# Shaping a minibinder for a fungal PWWP domain protein

The target is an ARID4A/B PWWP domain-containing protein from Smittium culicis: MEDSSYSNLSHKQDNGSEIKYNDQTLQNTENSTWEHKQIVFVDPLDRNTKYWWAAMIVPKSEIDSSMNCDAVTENECVVRYFEDNKFSIVPYSDLAVFDINKEPYLRFKESAGSELDLDSGIQLALEYLNSGKLPTDFKWAAWEQQTTSTFKKPNSPKS

The starting design is an 83-residue minibinder: MIIIVIVDLDGLILRLIVTIEPIRLRDSKGNPRAPLEILVINLQTGRRRKTFFSVPRRLTETEEGRREIIEEIIKWLAKHRAQ

The two are predicted to dock like this:
């Protein structure tokens, strides 16, 4: 990171007029709001990809300390990818709506055709949207922590 | 332990900064695993993303195992490339 963004930035803002970046096409939250459990496309940081990665925004109640979540800023969230259960911290600007009737799905379908339809992550995301059920092997980060011997406060007292 | 590599995925130039944590984890079958924090930096745009893996802990203990870890990360990063 040291070799580029940090040195050319104003440390807190984009390279110049933040008004331009923040206002115009910055779909900073294209839909203005993102919700936990929402299905999204995640930008793979790769301009040559035919389509983005299907993921779910992790519910706040499923985020634990082993995920290093103290590094998540107010402009970021944690996502879990449907295909492989990996997690990423992503800025909201790297997300797009996952909706078969809207962009960017329509564009991805045009460019990738049946490859999109056969993608296991896309299929799992569509299955969730159709049925409301997560895949049976869709694990939360807690499975990486099962070595604790004590009962883990599963009862979050809402009071 | 920190592993730093630069990879070229057919014109996509990435710097990977992989931190292997000493914390002991186990999978559902009790096998020891090691958590990884992977900072991916696109050197052409400056954009970055932090991703979390776990791997069998034994892989972190040898050069061959660490090379395998890097190959898995690269494979994961490349899984949806168009060309």
């Amino acid at each position: 990171m040291e070799d580029s963004s940090y040195s050319n930035l104003s440390h807190k803002q984009d390279n110049g007029s933040e008004i331009k970046y923040n206002d115009q096409t910055l779909q900073n939250t294209e839909n203005s709001t993102w919700e936990h459990k929402q299905i999204v496309f995640v930008d793979p940081l790769d301009r040559n990809t035919k389509y983005w990665w299907a993921a779910m925004i992790v519910p706040k109640s499923e985020i634990d300390s082993s995920m290093n979540c103290d590094a998540v800023t107010e402009n970021e969230c944690v996502v879990r990818y449907f295909e492989d259960n990996k997690f990423s911290i992503v800025p909201y600007s790297d997300l797009a709506v996952f909706d078969i009737n809207k962009e960017p799905y329509l564009r991805f379908k045009e460019s990738a055709g049946s490859e999109l339809d056969l993608d296991s992550g896309i299929q799992l995301a569509l299955e969730y949207l159709n049925s409301g059920k997560l895949p049976t092997d869709f694990k939360w980060a807690a499975w990486e922590q099962q070595t604790t011997s004590t009962f883990k406060k599963p009862n979050s007292p809402k009071s | 332990m920190i592993i730093i590599v630069i990879v070229d995925l057919d014109g996509l130039i990435l710097r990977l900064i992989v931190t292997i944590e000493p914390i002991r984890l186990r999978d559902s079958k009790g096998n020891p695993r090691a958590p990884l924090e992977i900072l991916v930096i696109n050197l052409q745009t400056g954009r970055r993303r932090k991703t979390f893996f776990s791997v069998p802990r034994r892989l972190t203990e040898t050069e061959e195992g660490r090379r395998e870890i890097i190959e898995e990360i690269i494979k994961w990063l490349a899984k949806h490339r168009a060309q």

Every structure and outcome here is a computer prediction, with nothing measured at the bench.

The site includes an exposed target strand around Phe87 and Ile89, an aromatic cluster of Tyr51, Trp53 and Tyr81, and acidic residues such as Asp43, Asp46, Glu83, Asp94 and Asp119. The binder lays its fifth strand along the target's, while its second helix and tail reach the aromatics. Each mutant is compared with the baseline, the best design so far.

## 1. F52Y, H80R and A82V

Is a mutant with F52Y, H80R and A82V worth pursuing? No, it is predicted to bind far worse.

In the baseline, binder Phe52 sits on the paired strand, His80 rests against target Tyr51 and Trp53, and Ala82 hydrogen-bonds backbone to backbone with target Asn48. The mutant has no reliable docked position, and this test cannot single out a swap.

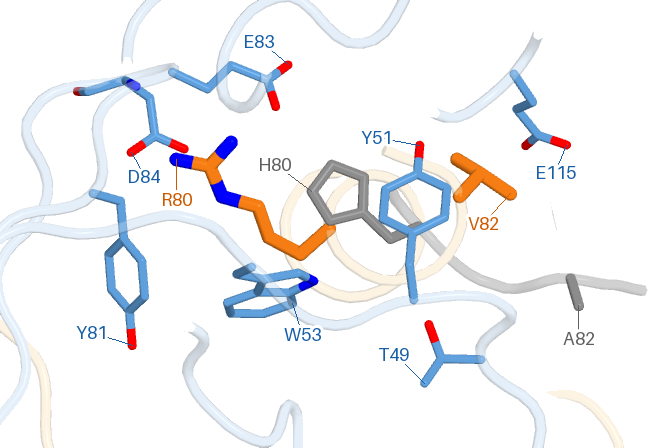
H80R and A82V beside target Tyr51, Trp53 and Glu83, with old side chains gray, new ones orange and target residues blue. Only one of the repeated predictions is pictured each time, with dashes for its possible hydrogen bonds; the text follows the consensus of the predictions, so the two can differ.

## 2. A82V

Which way does A82V alone shift affinity? Sharply downward, by prediction.

Binder Ala82 lies in the tail, against target Asn48 and Lys50. With valine, no convincing complex forms. Valine branches right beside the backbone, which may hinder the shape needed for the Asn48 bond.

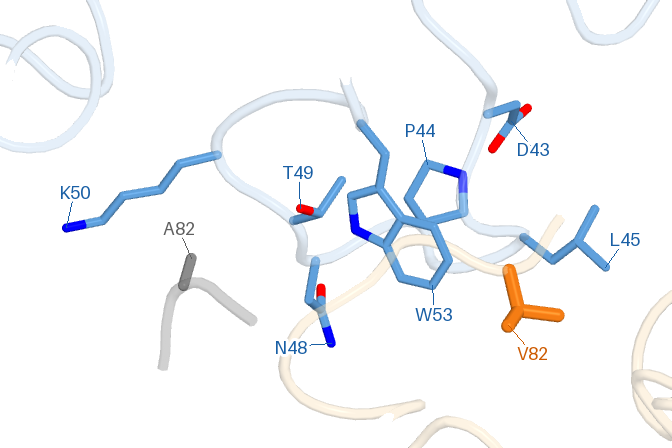
A82V with target Asn48, Thr49 and Lys50.

## 3. F52Y

Should we worry that F52Y might wreck binding? Yes, modelled binding is far worse.

Binder Phe52 nestles among target Met67, Phe87 and Ile89, and the tyrosine mutant finds no dependable placement. This greasy patch probably makes a poor home for the added hydroxyl.

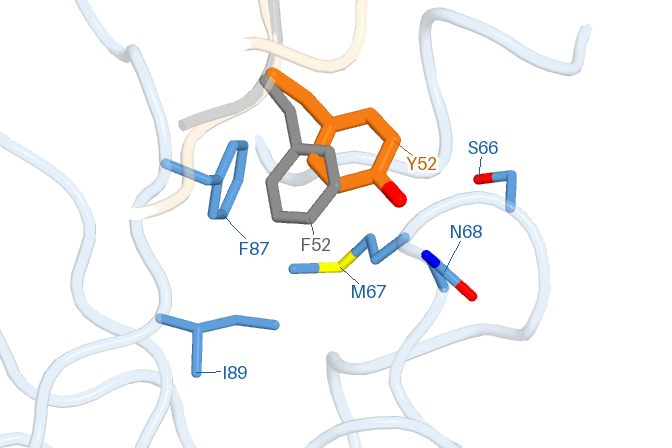
F52Y with target Met67, Phe87 and Ile89.

## 4. F52Y, R58E and A82V

Do F52Y, R58E and A82V leave binding intact? No, they are expected to impair it severely.

Binder Arg58, in the first helix, has no lasting target contact. Reversing its charge fails to rescue two swaps that are each damaging alone, and the docking stays uncertain.

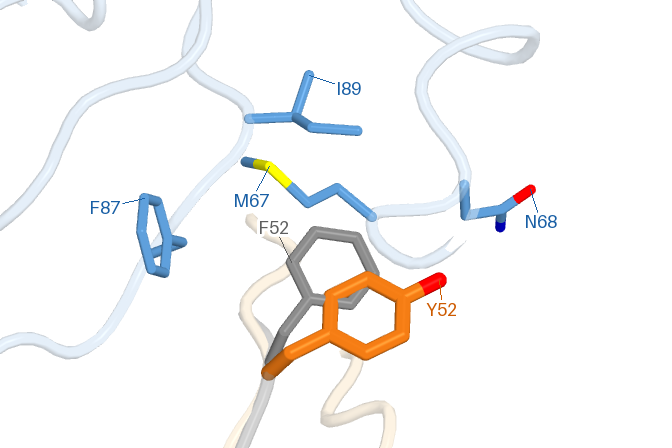
F52Y with target Met67, Asn68, Phe87 and Ile89.

## 5. E21F

Is E21F worth pursuing? Yes, it is predicted to bind better, and it becomes the baseline.

Binder Glu21, on the second strand, has no stable partner, whereas Phe21 leans on target Asn68. Binder Phe52 also gains contact with target Cys69, although binder Lys79 loses its salt bridge to target Asp84. The new ring plausibly extends the packing around Phe52.

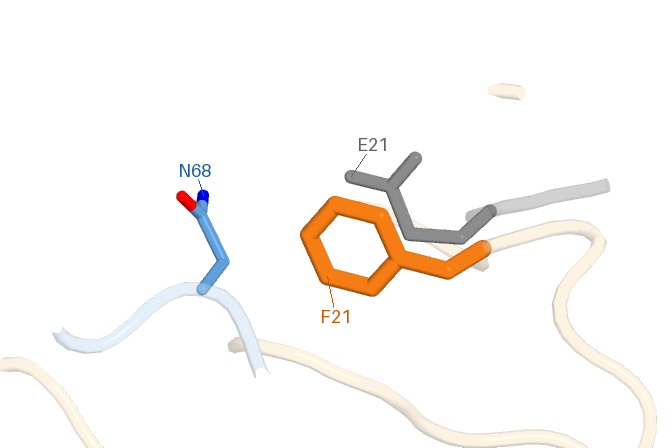
E21F with target Asn68.

## 6. L25A, D27H and S28Q

Where do L25A, D27H and S28Q send affinity? Computed affinity drops steeply.

These positions lie on the binder's third strand and the adjoining loop. Only Asp27 grazes the target, at Gln145, and none of the replacements holds a contact. Yet the binder shifts, parting its Trp76 from target Trp53 and breaking the backbone bond between its His80 and target Lys50. The swaps may act through the binder's own fold.

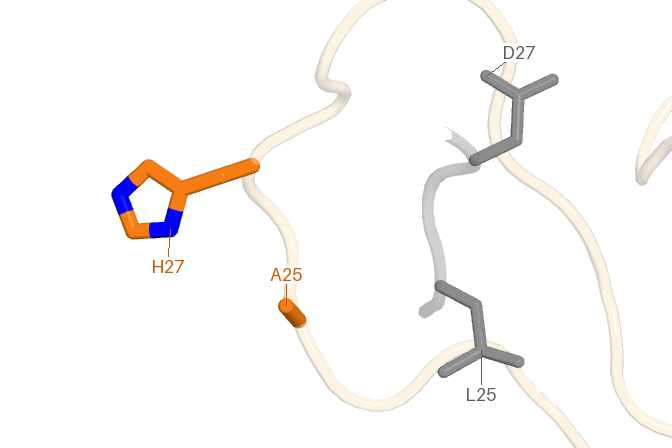
L25A and D27H, with no target residue near enough to draw.

## 7. L12K

Is L12K cause for concern? Yes, predicted binding falls a long way.

Binder Leu12, on the second strand, touches target Asp46. Lysine keeps that contact and adds a salt bridge, but binder Asn42, His80 and Ala82 lose hydrogen bonds to the backbone of target Leu45, Lys50 and Asn48, respectively. One new charge pair apparently cannot repay a loosened grip on this loop.

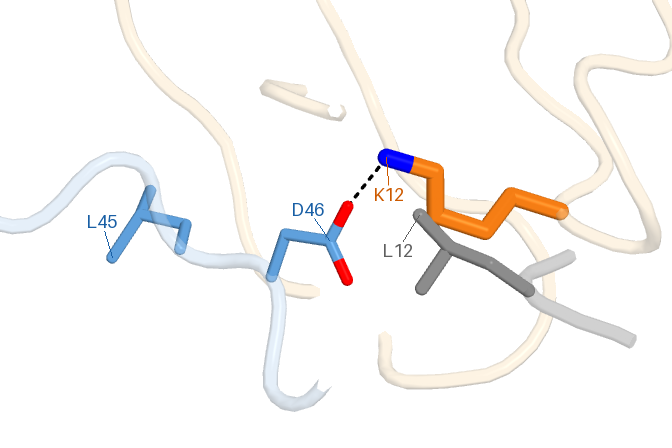
L12K with target Leu45 and Asp46.

## 8. F21V, E37Y and F53Y

Does binding survive F21V, E37Y and F53Y? No, it is modelled as far weaker.

In the baseline, binder Phe21 lies against target Asn68, binder Glu37 brushes the same residue, and binder Phe53 rests on target Lys86. The mutant lacks a trustworthy docking. Losing the Phe21 ring may contribute, but the effects cannot be separated.

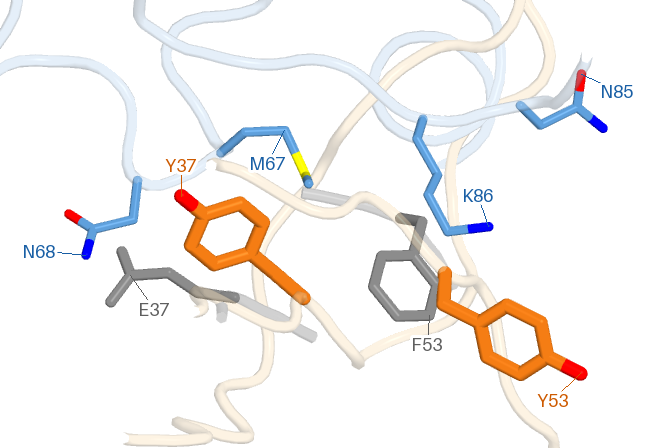
F53Y and E37Y with target Asn68, Asn85 and Lys86.

## 9. I23V, R49Q and K50I

Are I23V, R49Q and K50I worth taking further? No, expected binding is much worse.

Binder Ile23 only skims target Ser66, but the other two sit on the paired strand. Arg49 forms a salt bridge with target Asp94, and binder Lys50 uses its backbone to bond to target Ser88 and Ile89. No credible complex remains. Neutral glutamine cannot replace the salt bridge, making R49Q a suspect, though an unproven one.

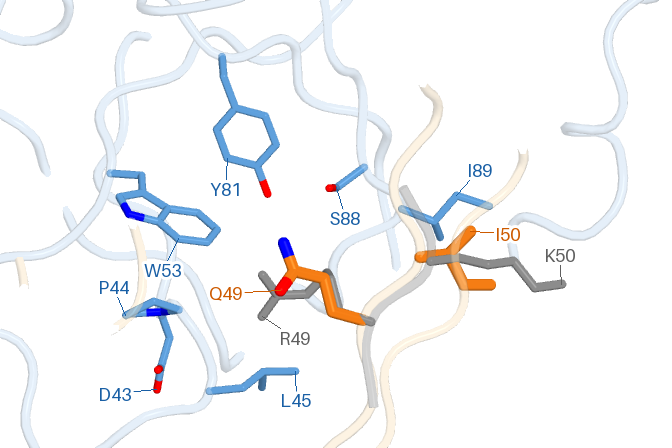
R49Q and K50I with target Asp43, Leu45, Ser88 and Ile89.

## 10. R47G

In which direction does R47G move affinity? Far downward, according to the prediction.

Binder Arg47 bridges target Asp43 and Asp94 while lying against Leu45. With glycine, the binder finds no clear seat. The swap removes both charge and packing, and may also slacken the strand.

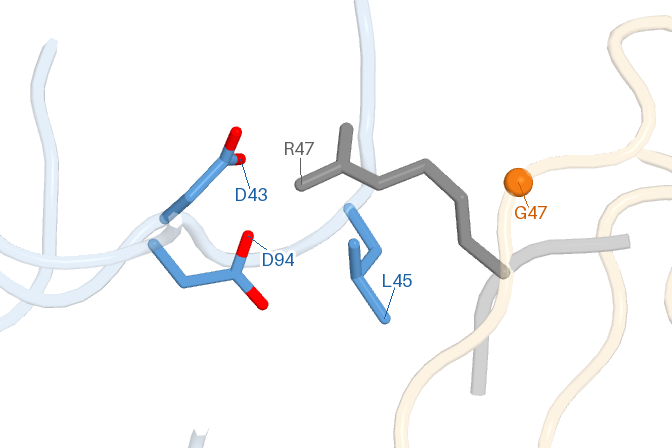
R47G with target Asp43, Leu45 and Asp94.

## 11. E72D, H80R and A82R

Might E72D, H80R and A82R ruin binding? No, they are predicted to enhance it, and all three join the baseline.

Binder position 72, in the second helix, has no regular target contact either way. Arg80 keeps histidine's packing on target Tyr51 and Trp53, and trades its hydrogen bonds to Trp53 and Asp119 for salt bridges to Glu83 and Asp119. Arg82 preserves the backbone bond to target Asn48 and extends along Thr49 and Lys50.

Unlike valine, arginine is unbranched near the backbone, so shape may matter more than size at 82. Both arginines look useful, but neither is tested alone.

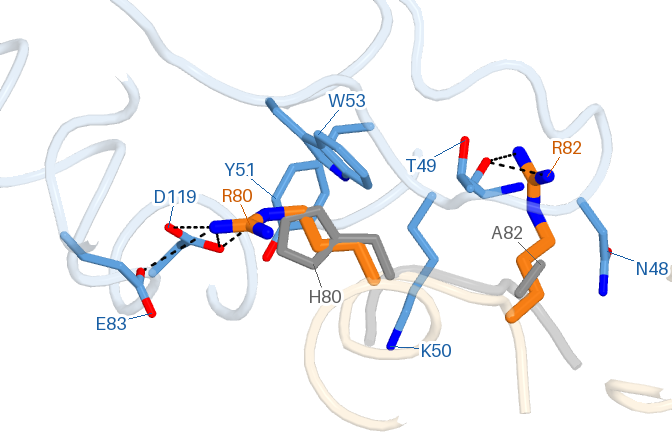
H80R and A82R with target Asn48, Thr49, Trp53, Glu83 and Asp119.

## 12. L12F, L36F and R80S

Do L12F, L36F and R80S preserve binding? No, computed binding weakens.

Binder Phe12 adds contact with target Leu45, while position 36 still has no settled partner. Ser80 hydrogen-bonds to target Thr49, Tyr51 and Trp53, but gives up both salt bridges and the packing on Trp53. That trade is a plausible cause, though the other swaps may share the blame.

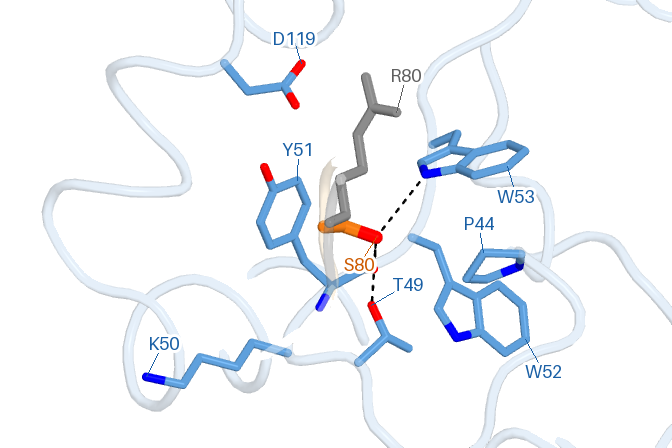
R80S with target Thr49, Tyr51, Trp53 and Asp119.

## 13. R81D

Does R81D merit pursuit? No, it is predicted to bind much worse.

Arg81, in the binder's tail, pairs with target Asp46. Aspartate loses that contact and probably repels the former partner. The binder moves, and its Lys79 salt bridge to target Glu83 and Arg80 backbone bond to target Lys50 both break.

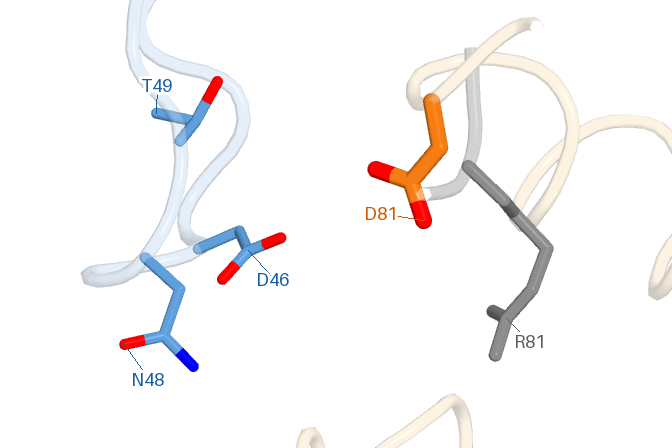
R81D with target Asp46, Asn48 and Thr49.

## 14. R48M, F52Y and R80F

Which way do R48M, F52Y and R80F push affinity? Downward, in the modelled complex.

Binder position 48 just grazes target Leu45 before and after. The binder shifts, and Tyr52 leaves target Met67 while hydrogen-bonding to the backbone of target Asp70, so tyrosine can fit in an altered arrangement. Phe80 touches target Pro44 and Trp53 but cannot form arginine's salt bridges, and binder Arg82 lets go of target Asn48. Changes at both 52 and 80 may contribute.

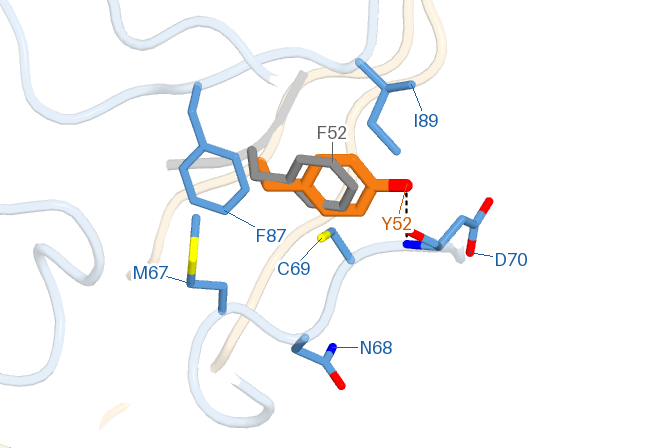
F52Y with target Met67, Cys69, Asp70, Phe87 and Ile89.

## 15. F52M

Is F52M a threat to binding? Yes, binding is expected to worsen.

Binder Met52 keeps the backbone bond to target Phe87 and contact with Ile89, but loses Met67 and Cys69. As the binder shifts, its Trp76 leaves target Trp53 and Tyr81. A flexible chain seems to brace this patch less well than phenylalanine's flat ring.

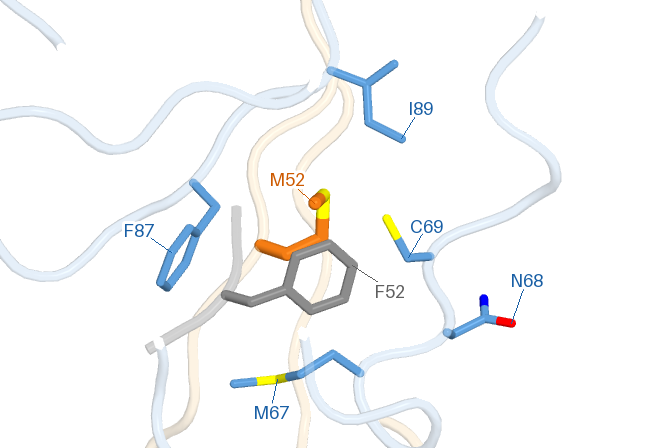
F52M with target Met67, Cys69, Phe87 and Ile89.

## What the target favors

The best design is mutant 11, which carries E21F, E72D, H80R and A82R and is predicted to bind far better than the start: MIIIVIVDLDGLILRLIVTIFPIRLRDSKGNPRAPLEILVINLQTGRRRKTFFSVPRRLTETEEGRREIIEDIIKWLAKRRRQ

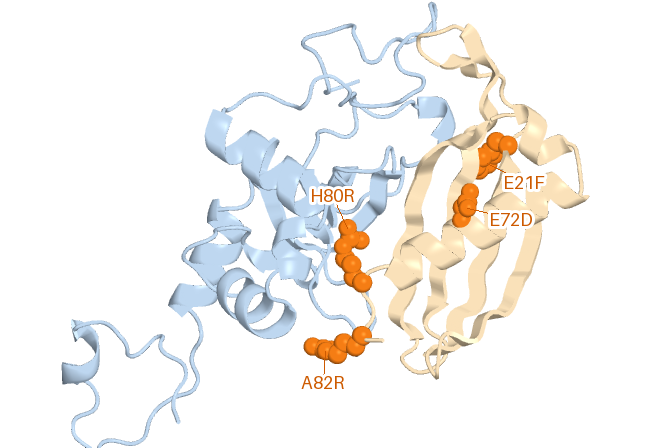
The final complex, with the target pale blue, the binder pale orange and changed side chains as orange spheres.

The predictions favor a binder strand paired with target Phe87 and Ile89, with binder Phe52 filling the hydrophobic patch beside it and Trp76 covering the aromatic cluster. Phenylalanine also helps at binder position 21, although its Asn68 contact is not a firm feature of the final complex.

They also favor binder arginines facing the target's acids: Arg47 at Asp43 and Asp94, Arg49 at Asp94, Arg80 at Glu83 and Asp119, and Arg81 at Asp46. Binder Arg82 suits the target's Asn48 loop, whose backbone bonds appear worth protecting.

On the binder, they argue against tyrosine or methionine at 52, valine at 82, lysine at 12, glycine at 47 and aspartate at 81. Even swaps with little direct contact, like those at 25, 27 and 28, can together unsettle the predicted interface.